# Tuning a nanobody against a Spo0A homolog

The starting design is a nanobody modelled against the stage 0 sporulation protein A homolog of Symbiobacterium thermophilum, with its CDRs and part of its framework resting across a strand and the neighbouring helices.

Target sequence: MAKIRVLVVDDHALVRTGLTKILSAQTDIEVIGEAESGNEARSLARSMPFDVMVLDISMPDLNGLQVAESLRREGCSGRIVFLSMYNKESFIFRALEAGALGYVSKSAPSDEVLRAVRWAHQGRIYLSPDSSTHIVAEY

Starting nanobody: EVQLVESGGGVVQPGGSLRLSCVASRISLGLSPVAWYRQTPGNQRDWLATITTSGVTYYADSVKGRFTVSRDNAKNTVYLQMNSLRPEDTALYYCRDITNIYWGQGTLVTVSS

Structure prediction before any mutation:
Amino acid sequence: MAKIRVLVVDDHALVRTGLTKILSAQTDIEVIGEAESGNEARSLARSMPFDVMVLDISMPDLNGLQVAESLRREGCSGRIVFLSMYNKESFIFRALEAGALGYVSKSAPSDEVLRAVRWAHQGRIYLSPDSSTHIVAEY
Amino acid sequence: EVQLVESGGGVVQPGGSLRLSCVASRISLGLSPVAWYRQTPGNQRDWLATITTSGVTYYADSVKGRFTVSRDNAKNTVYLQMNSLRPEDTALYYCRDITNIYWGQGTLVTVSS
Repeated sequence: MAKIRVLVVDDHALVRTGLTKILSAQTDIEVIGEAESGNEARSLARSMPFDVMVLDISMPDLNGLQVAESLRREGCSGRIVFLSMYNKESFIFRALEAGALGYVSKSAPSDEVLRAVRWAHQGRIYLSPDSSTHIVAEY
Repeated sequence: EVQLVESGGGVVQPGGSLRLSCVASRISLGLSPVAWYRQTPGNQRDWLATITTSGVTYYADSVKGRFTVSRDNAKNTVYLQMNSLRPEDTALYYCRDITNIYWGQGTLVTVSS
């Protein structure tokens, strides 16, 4: 049974380590790479086929939205799940416009990240409940 | 306690070969993807190669065709075979146990005449 190949991208080492541990504990998921910057994430994605990238939005060199837009322009087939401390409508809409299949609060329970990764692998969109509320209110 | 120890670094002429080893204690490398990185002074670590738990390998463009990562689970060891070495390959080389979140201390490779 093929595992979901995941890249974890976050400039905060504790968050990156925590995500890697949570994801790697699952029998259907394998974290195959890590990046601590947007530029490193782009380099990694170009050299390594992946199914899902768990991607922080707020990075100092190249933010996660820019990474996602760049990868889409380059024809990357991997799917993107954003993690964010921000729950603002503008970030959520930009994430969806960049082709992301997930947007999850960093404060969300770990099972939401797992669900988002599994849904994105299936081509389905996951928005955490708080993010969904913002989308509905503005539609 | 948990240790990853890289070895096999040294001085080699351009065009030469080296084989690096990453040996683990207190953890099984076979249960984790293992990656090789290198670092030059003043720069962040550059990803080079990954071998997954199922044995699938991936390489950065800068080393594809010259470097080969392999695994020997009986020896709890991951190798990086480096061929056709160039001066720009001079760096401190690290292995990374991704699942258990450990780095080795590094082994120095110098490519010079």

Numbering is sequential along each chain, not by an antibody scheme. The binder's Pro33 and Thr53 meet the target's Glu30, while its Trp47 and Tyr58 lie around the target's Met48. In CDR3, Arg96 forms a salt bridge with the target's Glu34, Ile98 rests on its Val31 and Ile32, and Thr99 and Ile101 face the helix spanning its Thr17 to Ser24.

All structures and binding changes here are computed, and none has been confirmed by measurement. Every mutation is in the binder, and each mutant is compared with the parent sequence, the best design up to that point.

## Thr53 to Ser and Ile98 to Leu

What affinity change is expected from Thr53 to Ser with Ile98 to Leu? A decrease. Ser53 keeps the hydrogen bonds to the target's Glu30 but loses threonine's packing. Leu98, branched farther from the backbone, stays on the target's Ile32 but trades Val31 for Glu34. Either shift could contribute, and the starting design remains the parent.

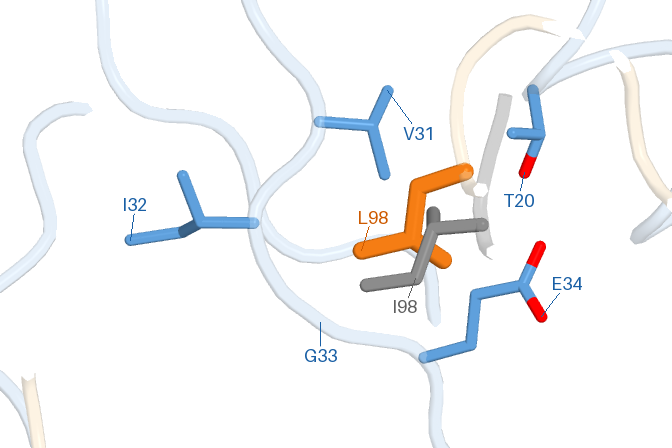
Ile98 to Leu near the target's Val31, Ile32 and Glu34, with the old side chain gray, the new one orange and target residues blue. Throughout, dashed lines are the polar contacts of just the one model drawn; the discussion ignores those that don't recur across predictions.

## Thr53 to Ser and Ile101 to Ala

Is predicted binding lower or higher after Thr53 to Ser and Ile101 to Ala? Neither; it is essentially the same. Ser53 again keeps its hydrogen bonds. Ile101 lies against the target's Thr17, Thr20 and Lys21, whereas alanine only grazes Thr17. That packing may be worth little, or the mutations may offset each other. Neither is kept.

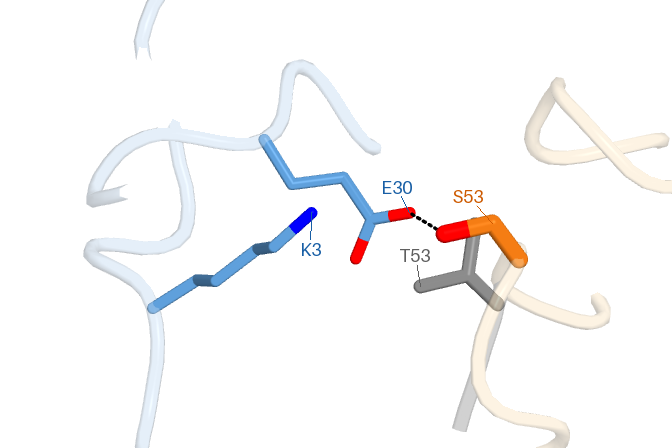
Thr53 to Ser beside the target's Lys3 and Glu30.

## Ile98 to Arg

Does Ile98 to Arg enhance predicted affinity over the parent sequence? No, it greatly diminishes it. The contact with the target's Val31 and Ile32 gives way to an uncertain placement of the whole binder. A long, charged side chain probably suits this nonpolar patch poorly.

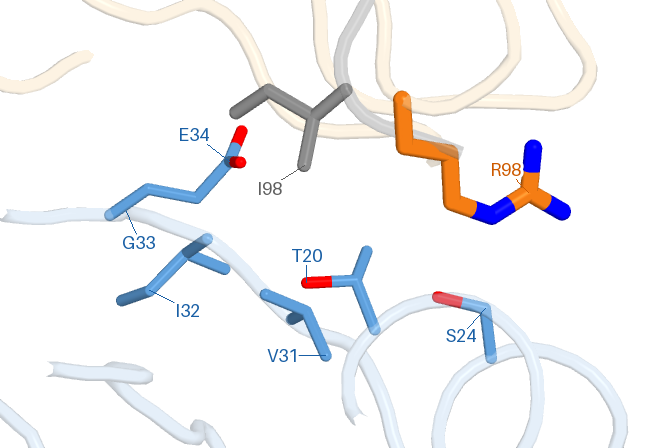
Ile98 to Arg, overlaid on the parent's pose, near the target's Val31, Ile32 and Glu34.

## Thr99 to Arg

How does Thr99 to Arg compare with the parent sequence in modelled affinity? It outperforms it. Threonine simply leans on the target's Ser24; arginine keeps that contact and adds a hydrogen bond to the Ser24 backbone. Its reach and hydrogen-bond donors plausibly explain the gain. This mutant becomes the parent.

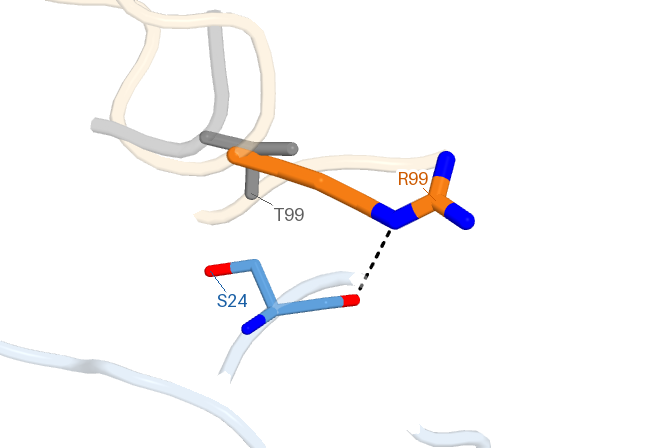
Thr99 to Arg beside the target's Ser24.

## Thr52 to Tyr

Is the Thr52 to Tyr mutant predicted to hold the target more tightly? Seemingly not; its grip loosens sharply. Thr52, in CDR2, only brushes the target's Glu30 and Ile32, and with tyrosine no reliable complex emerges. Light contact need not mean there is room for a ring.

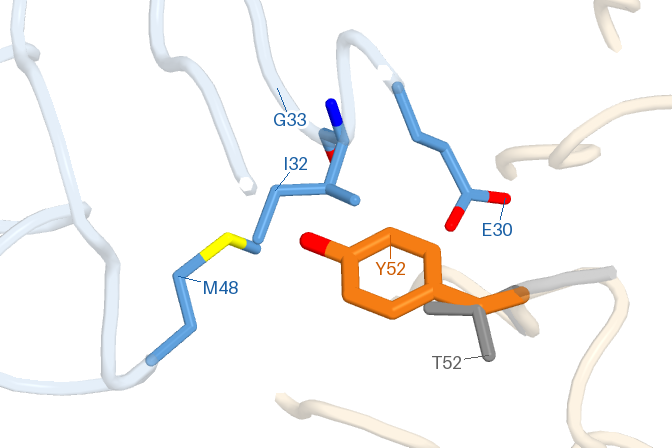
Thr52 to Tyr, overlaid on the parent's pose, near the target's Glu30 and Ile32.

## Pro33 to Ala

What is the computed effect of Pro33 to Ala on binding? Strongly negative. Proline sits against the target's Glu30, while the alanine mutant has no well-defined docking. The ring may supply both a snug surface and a restraint on CDR1.

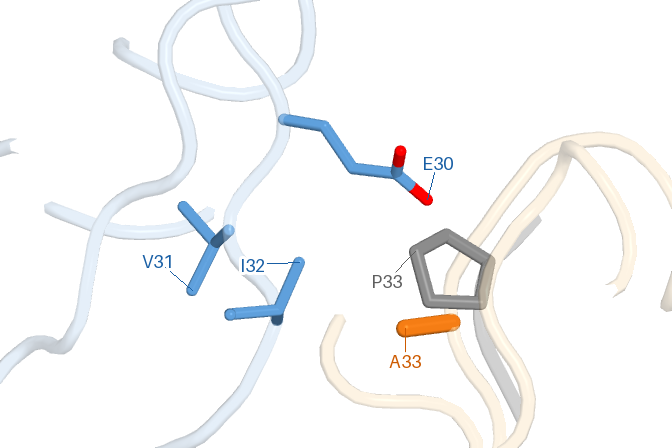
Pro33 to Ala beside the target's Glu30, Val31 and Ile32.

## Pro33 to Arg and Ile101 to Ser

What affinity change is expected from Pro33 to Arg with Ile101 to Ser? A large decrease. Proline's contact with the target's Glu30 and isoleucine's with the helix give way to an unsettled complex. Losing proline is a likely contributor, given the alanine result, but the pair cannot be separated.

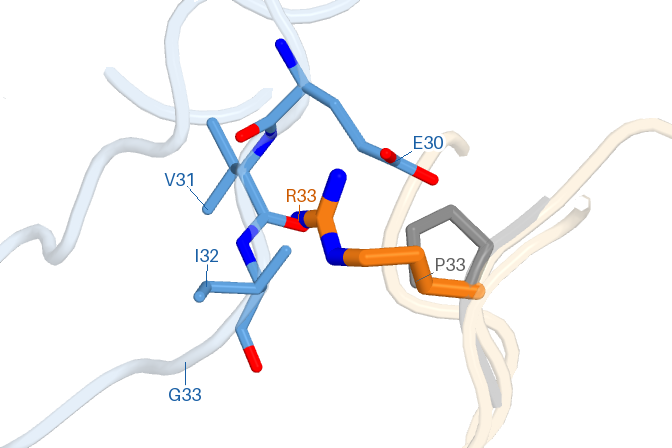
Pro33 to Arg, overlaid on the parent's pose, near the target's Glu30 and Ile32.

## Gly30 to Ser and Thr53 to Ser

Is predicted binding lower or higher after Gly30 to Ser and Thr53 to Ser? Higher. The binder's position 30, in CDR1, makes no lasting target contact before or after. Ser53 retains the hydrogen bonds to the target's Glu30 with less packing, and the binder's Thr50 loses a hydrogen bond to the target's Ile32 backbone. These contacts do not explain the gain, and neither mutation can take sole credit. Both join Arg99 in the parent sequence.

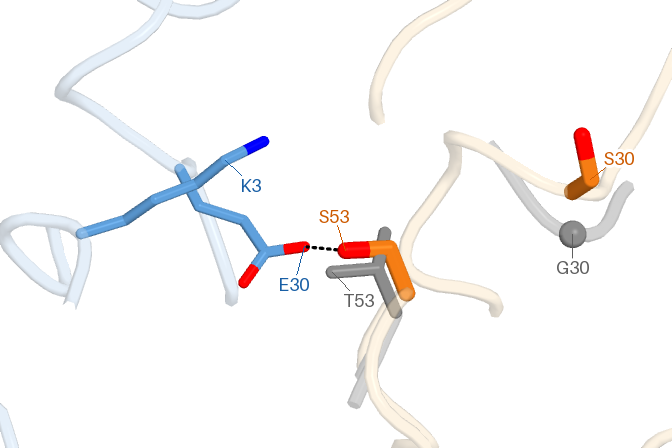
Thr53 to Ser and Gly30 to Ser, with the target's Lys3 and Glu30.

## Thr50 to Lys

Does Thr50 to Lys enhance predicted affinity? No, it falls steeply. Thr50, in CDR2, lightly touches the target's Ile32 and Met48, and the lysine mutant cannot be placed reliably. Its length and charge probably sit badly beside these hydrophobic residues.

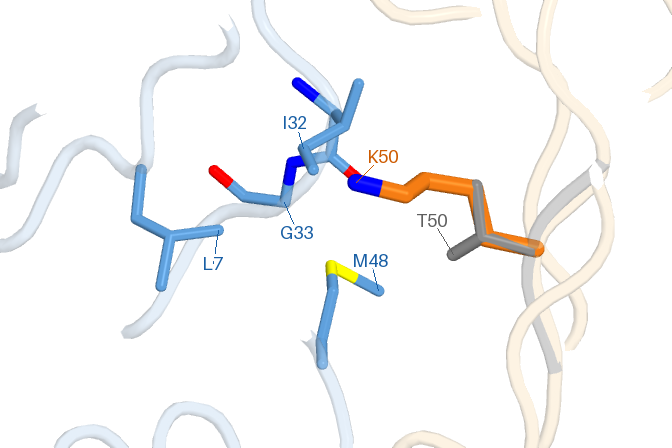
Thr50 to Lys, overlaid on the parent's pose, near the target's Ile32 and Met48.

## Thr50 to Tyr and Tyr58 to Phe

How does Thr50 to Tyr with Tyr58 to Phe compare with the parent in modelled affinity? It falls far short. In the parent, both positions adjoin the target's Met48, with Tyr58 also covering Pro49; the mutant's arrangement is uncertain. Crowding at 50, the missing hydroxyl at 58, or both could be responsible.

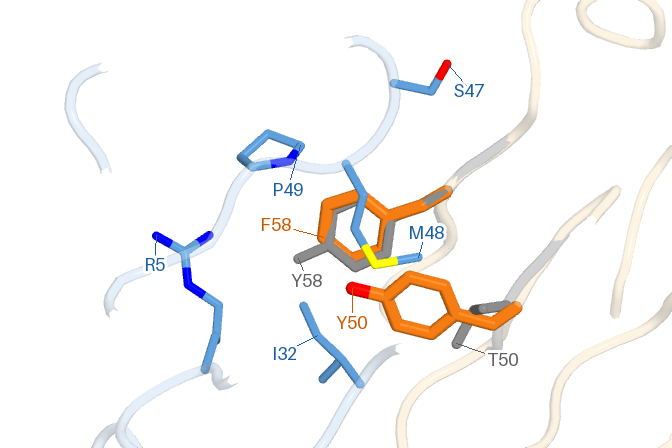
Tyr58 to Phe and Thr50 to Tyr, overlaid on the parent's pose, near the target's Ile32, Met48 and Pro49.

## Ser53 to Gln

Is Ser53 to Gln predicted to tighten the hold on the target? Seemingly not; the hold is much weaker. Serine bonds to the target's Glu30, whereas glutamine yields no dependable complex. Its amide can form hydrogen bonds too, but probably reaches too far.

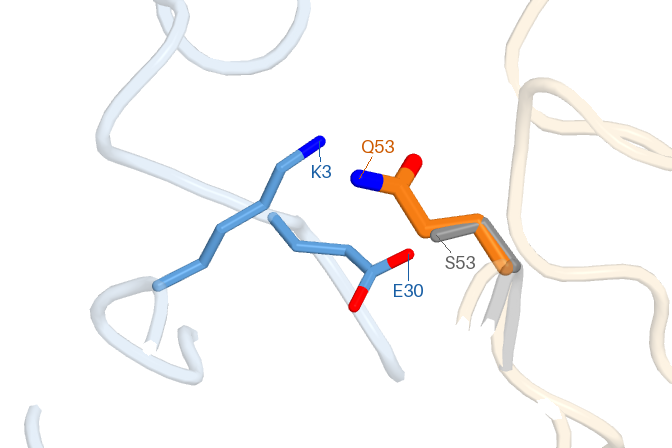
Ser53 to Gln, overlaid on the parent's pose, beside the target's Lys3 and Glu30.

## Tyr58 to His

What is the computed effect of Tyr58 to His? Heavily negative. Tyrosine lies across the target's Met48 and Pro49, but with histidine the binding mode is unresolved. A smaller, more polar ring may cover this nonpolar loop surface poorly.

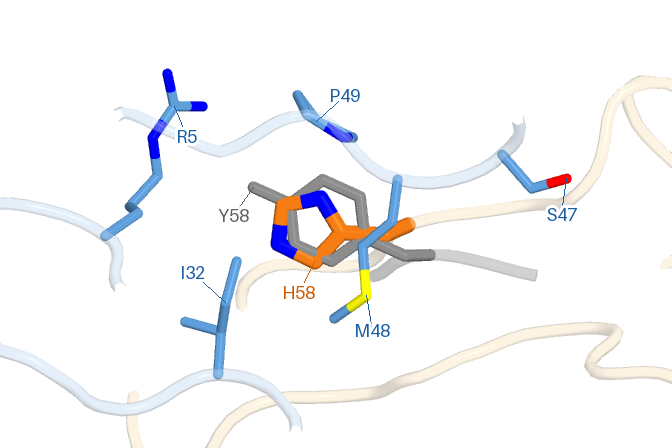
Tyr58 to His near the target's Arg5, Met48 and Pro49.

## Ser53 to Tyr

What affinity change is expected from Ser53 to Tyr? A large drop. Serine's hydrogen bonds to the target's Glu30 are replaced by no trustworthy arrangement. Tyrosine carries its hydroxyl much farther out, which again suggests that this position needs a short side chain.

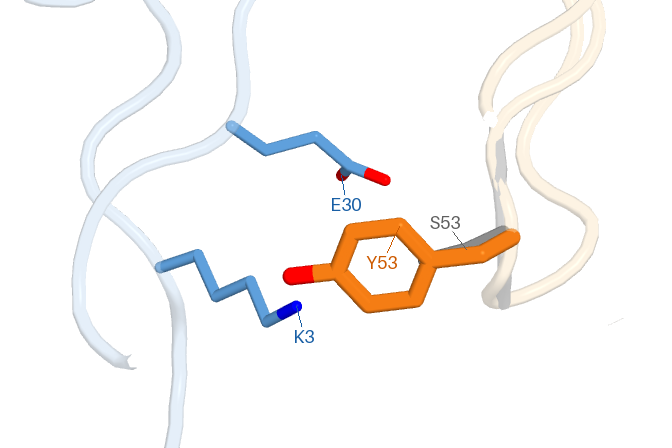
Ser53 to Tyr, overlaid on the parent's pose, beside the target's Lys3 and Glu30.

## Leu31 to Thr and Tyr58 to Asn

Is predicted binding lower or higher after Leu31 to Thr and Tyr58 to Asn? Much lower. Leu31, in CDR1, skims the target's Glu30, and Tyr58 covers its Met48 and Pro49; the mutant has no settled position. Losing the aromatic surface would fit the histidine result, though Thr31 may also matter.

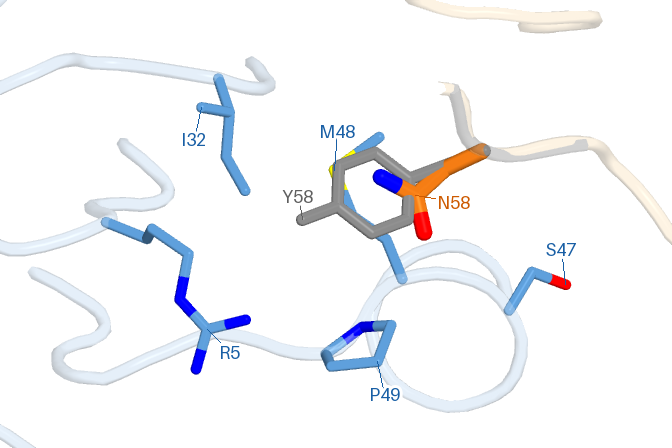
Tyr58 to Asn, overlaid on the parent's pose, near the target's Met48 and Pro49.

## Pro33 to Gly and Thr50 to Ala

Do Pro33 to Gly and Thr50 to Ala enhance predicted affinity? No, it is greatly diminished. Both trim side chains near the target's Glu30, Ile32 and Met48, and the docking becomes uncertain. Glycine may loosen CDR1, so this pair says little about alanine at 50 alone.

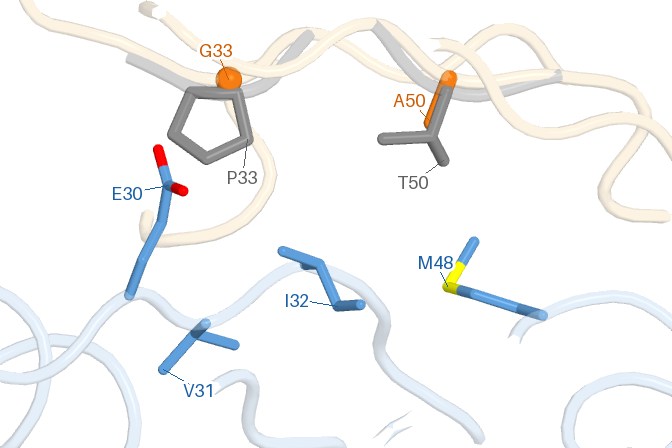
Pro33 to Gly and Thr50 to Ala, overlaid on the parent's pose, near the target's Glu30, Ile32 and Met48.

## Arg99 to Pro

How does Arg99 to Pro compare with the parent in modelled affinity? It trails far behind, with no credible complex. Proline cannot reproduce arginine's hydrogen bond to the target's Ser24 backbone. Since threonine also lacks that bond yet docks, distortion of CDR3 may be the larger problem.

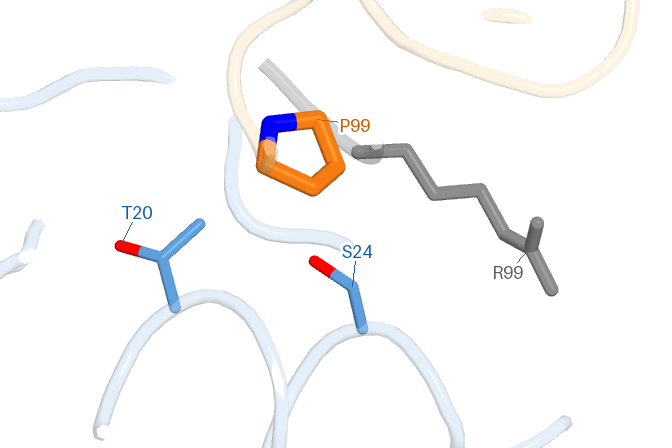
Arg99 to Pro, overlaid on the parent's pose, near the target's Thr20 and Ser24.

## Thr50 to His and Ile98 to Tyr

Are Thr50 to His and Ile98 to Tyr predicted to tighten the grip? Seemingly not; it slackens greatly. Both put rings where compact side chains meet the target's Ile32, and no clear binding mode remains. Crowding at either position is plausible.

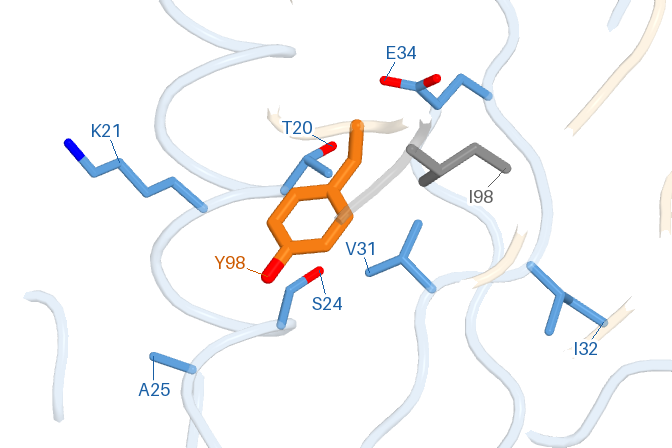
Ile98 to Tyr, overlaid on the parent's pose, near the target's Val31, Ile32 and Glu34.

## Ile101 to Gln

What is the computed effect of Ile101 to Gln? Positive. Glutamine preserves isoleucine's contacts with the target's Thr17, Thr20 and Lys21 and adds hydrogen bonds to its Thr17 and Glu34. An amide seems well matched to this polar surface, and the mutation is kept.

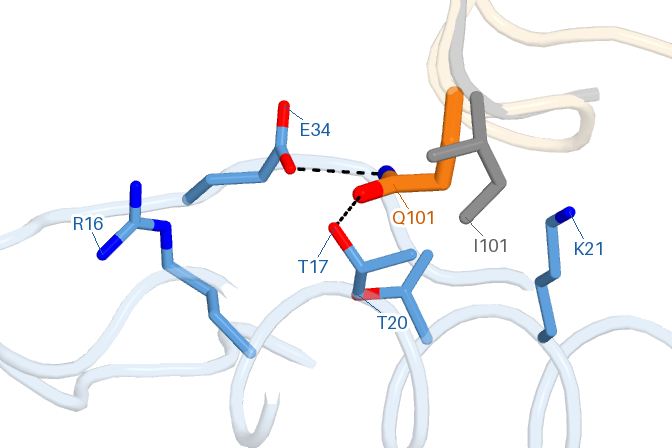
Ile101 to Gln among the target's Thr17, Thr20, Lys21 and Glu34.

## The resulting design

The best design carries Gly30 to Ser, Thr53 to Ser, Thr99 to Arg and Ile101 to Gln. It is predicted to bind far better than the start, with a confidently modelled interface.

Final nanobody: EVQLVESGGGVVQPGGSLRLSCVASRISLSLSPVAWYRQTPGNQRDWLATITSSGVTYYADSVKGRFTVSRDNAKNTVYLQMNSLRPEDTALYYCRDIRNQYWGQGTLVTVSS

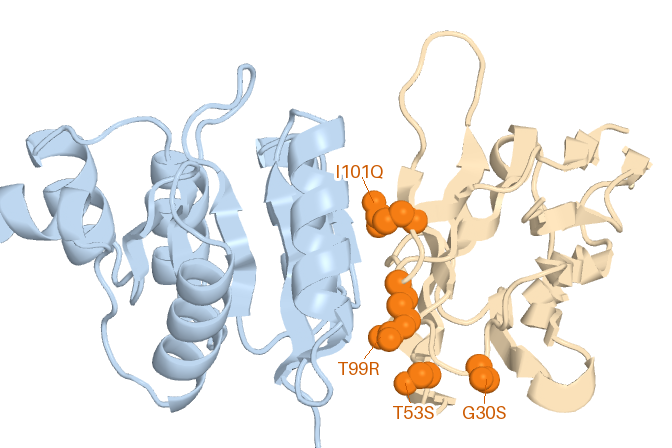
The final complex, with the target pale blue, the binder pale orange and side chains that differ from the start as orange spheres.

## What this target wants

Around the target's Glu30 to Ile32, the predictions favor a close, compact fit: proline at binder position 33, a short hydroxyl side chain at 53, isoleucine at 98, and threonine at 50 and 52. They also favor Tyr58 over the target's Met48 and Pro49. The binder's Trp47, against the target's Leu44, Ser47 and Met48, and its Arg96, paired with Glu34, persist throughout but are never varied.

Along the target's helix, the predictions favor long side chains that add hydrogen bonds while keeping their packing: Arg99 at the target's Ser24, and Gln101 between its Thr17 and Glu34. The binder's Ser30 is favored in company with Ser53, for reasons the contacts leave open.

They argue against bulky or charged replacements at binder positions 50 and 98, a ring at 52, longer side chains at 53, proline at 99, and giving up Pro33 or Tyr58.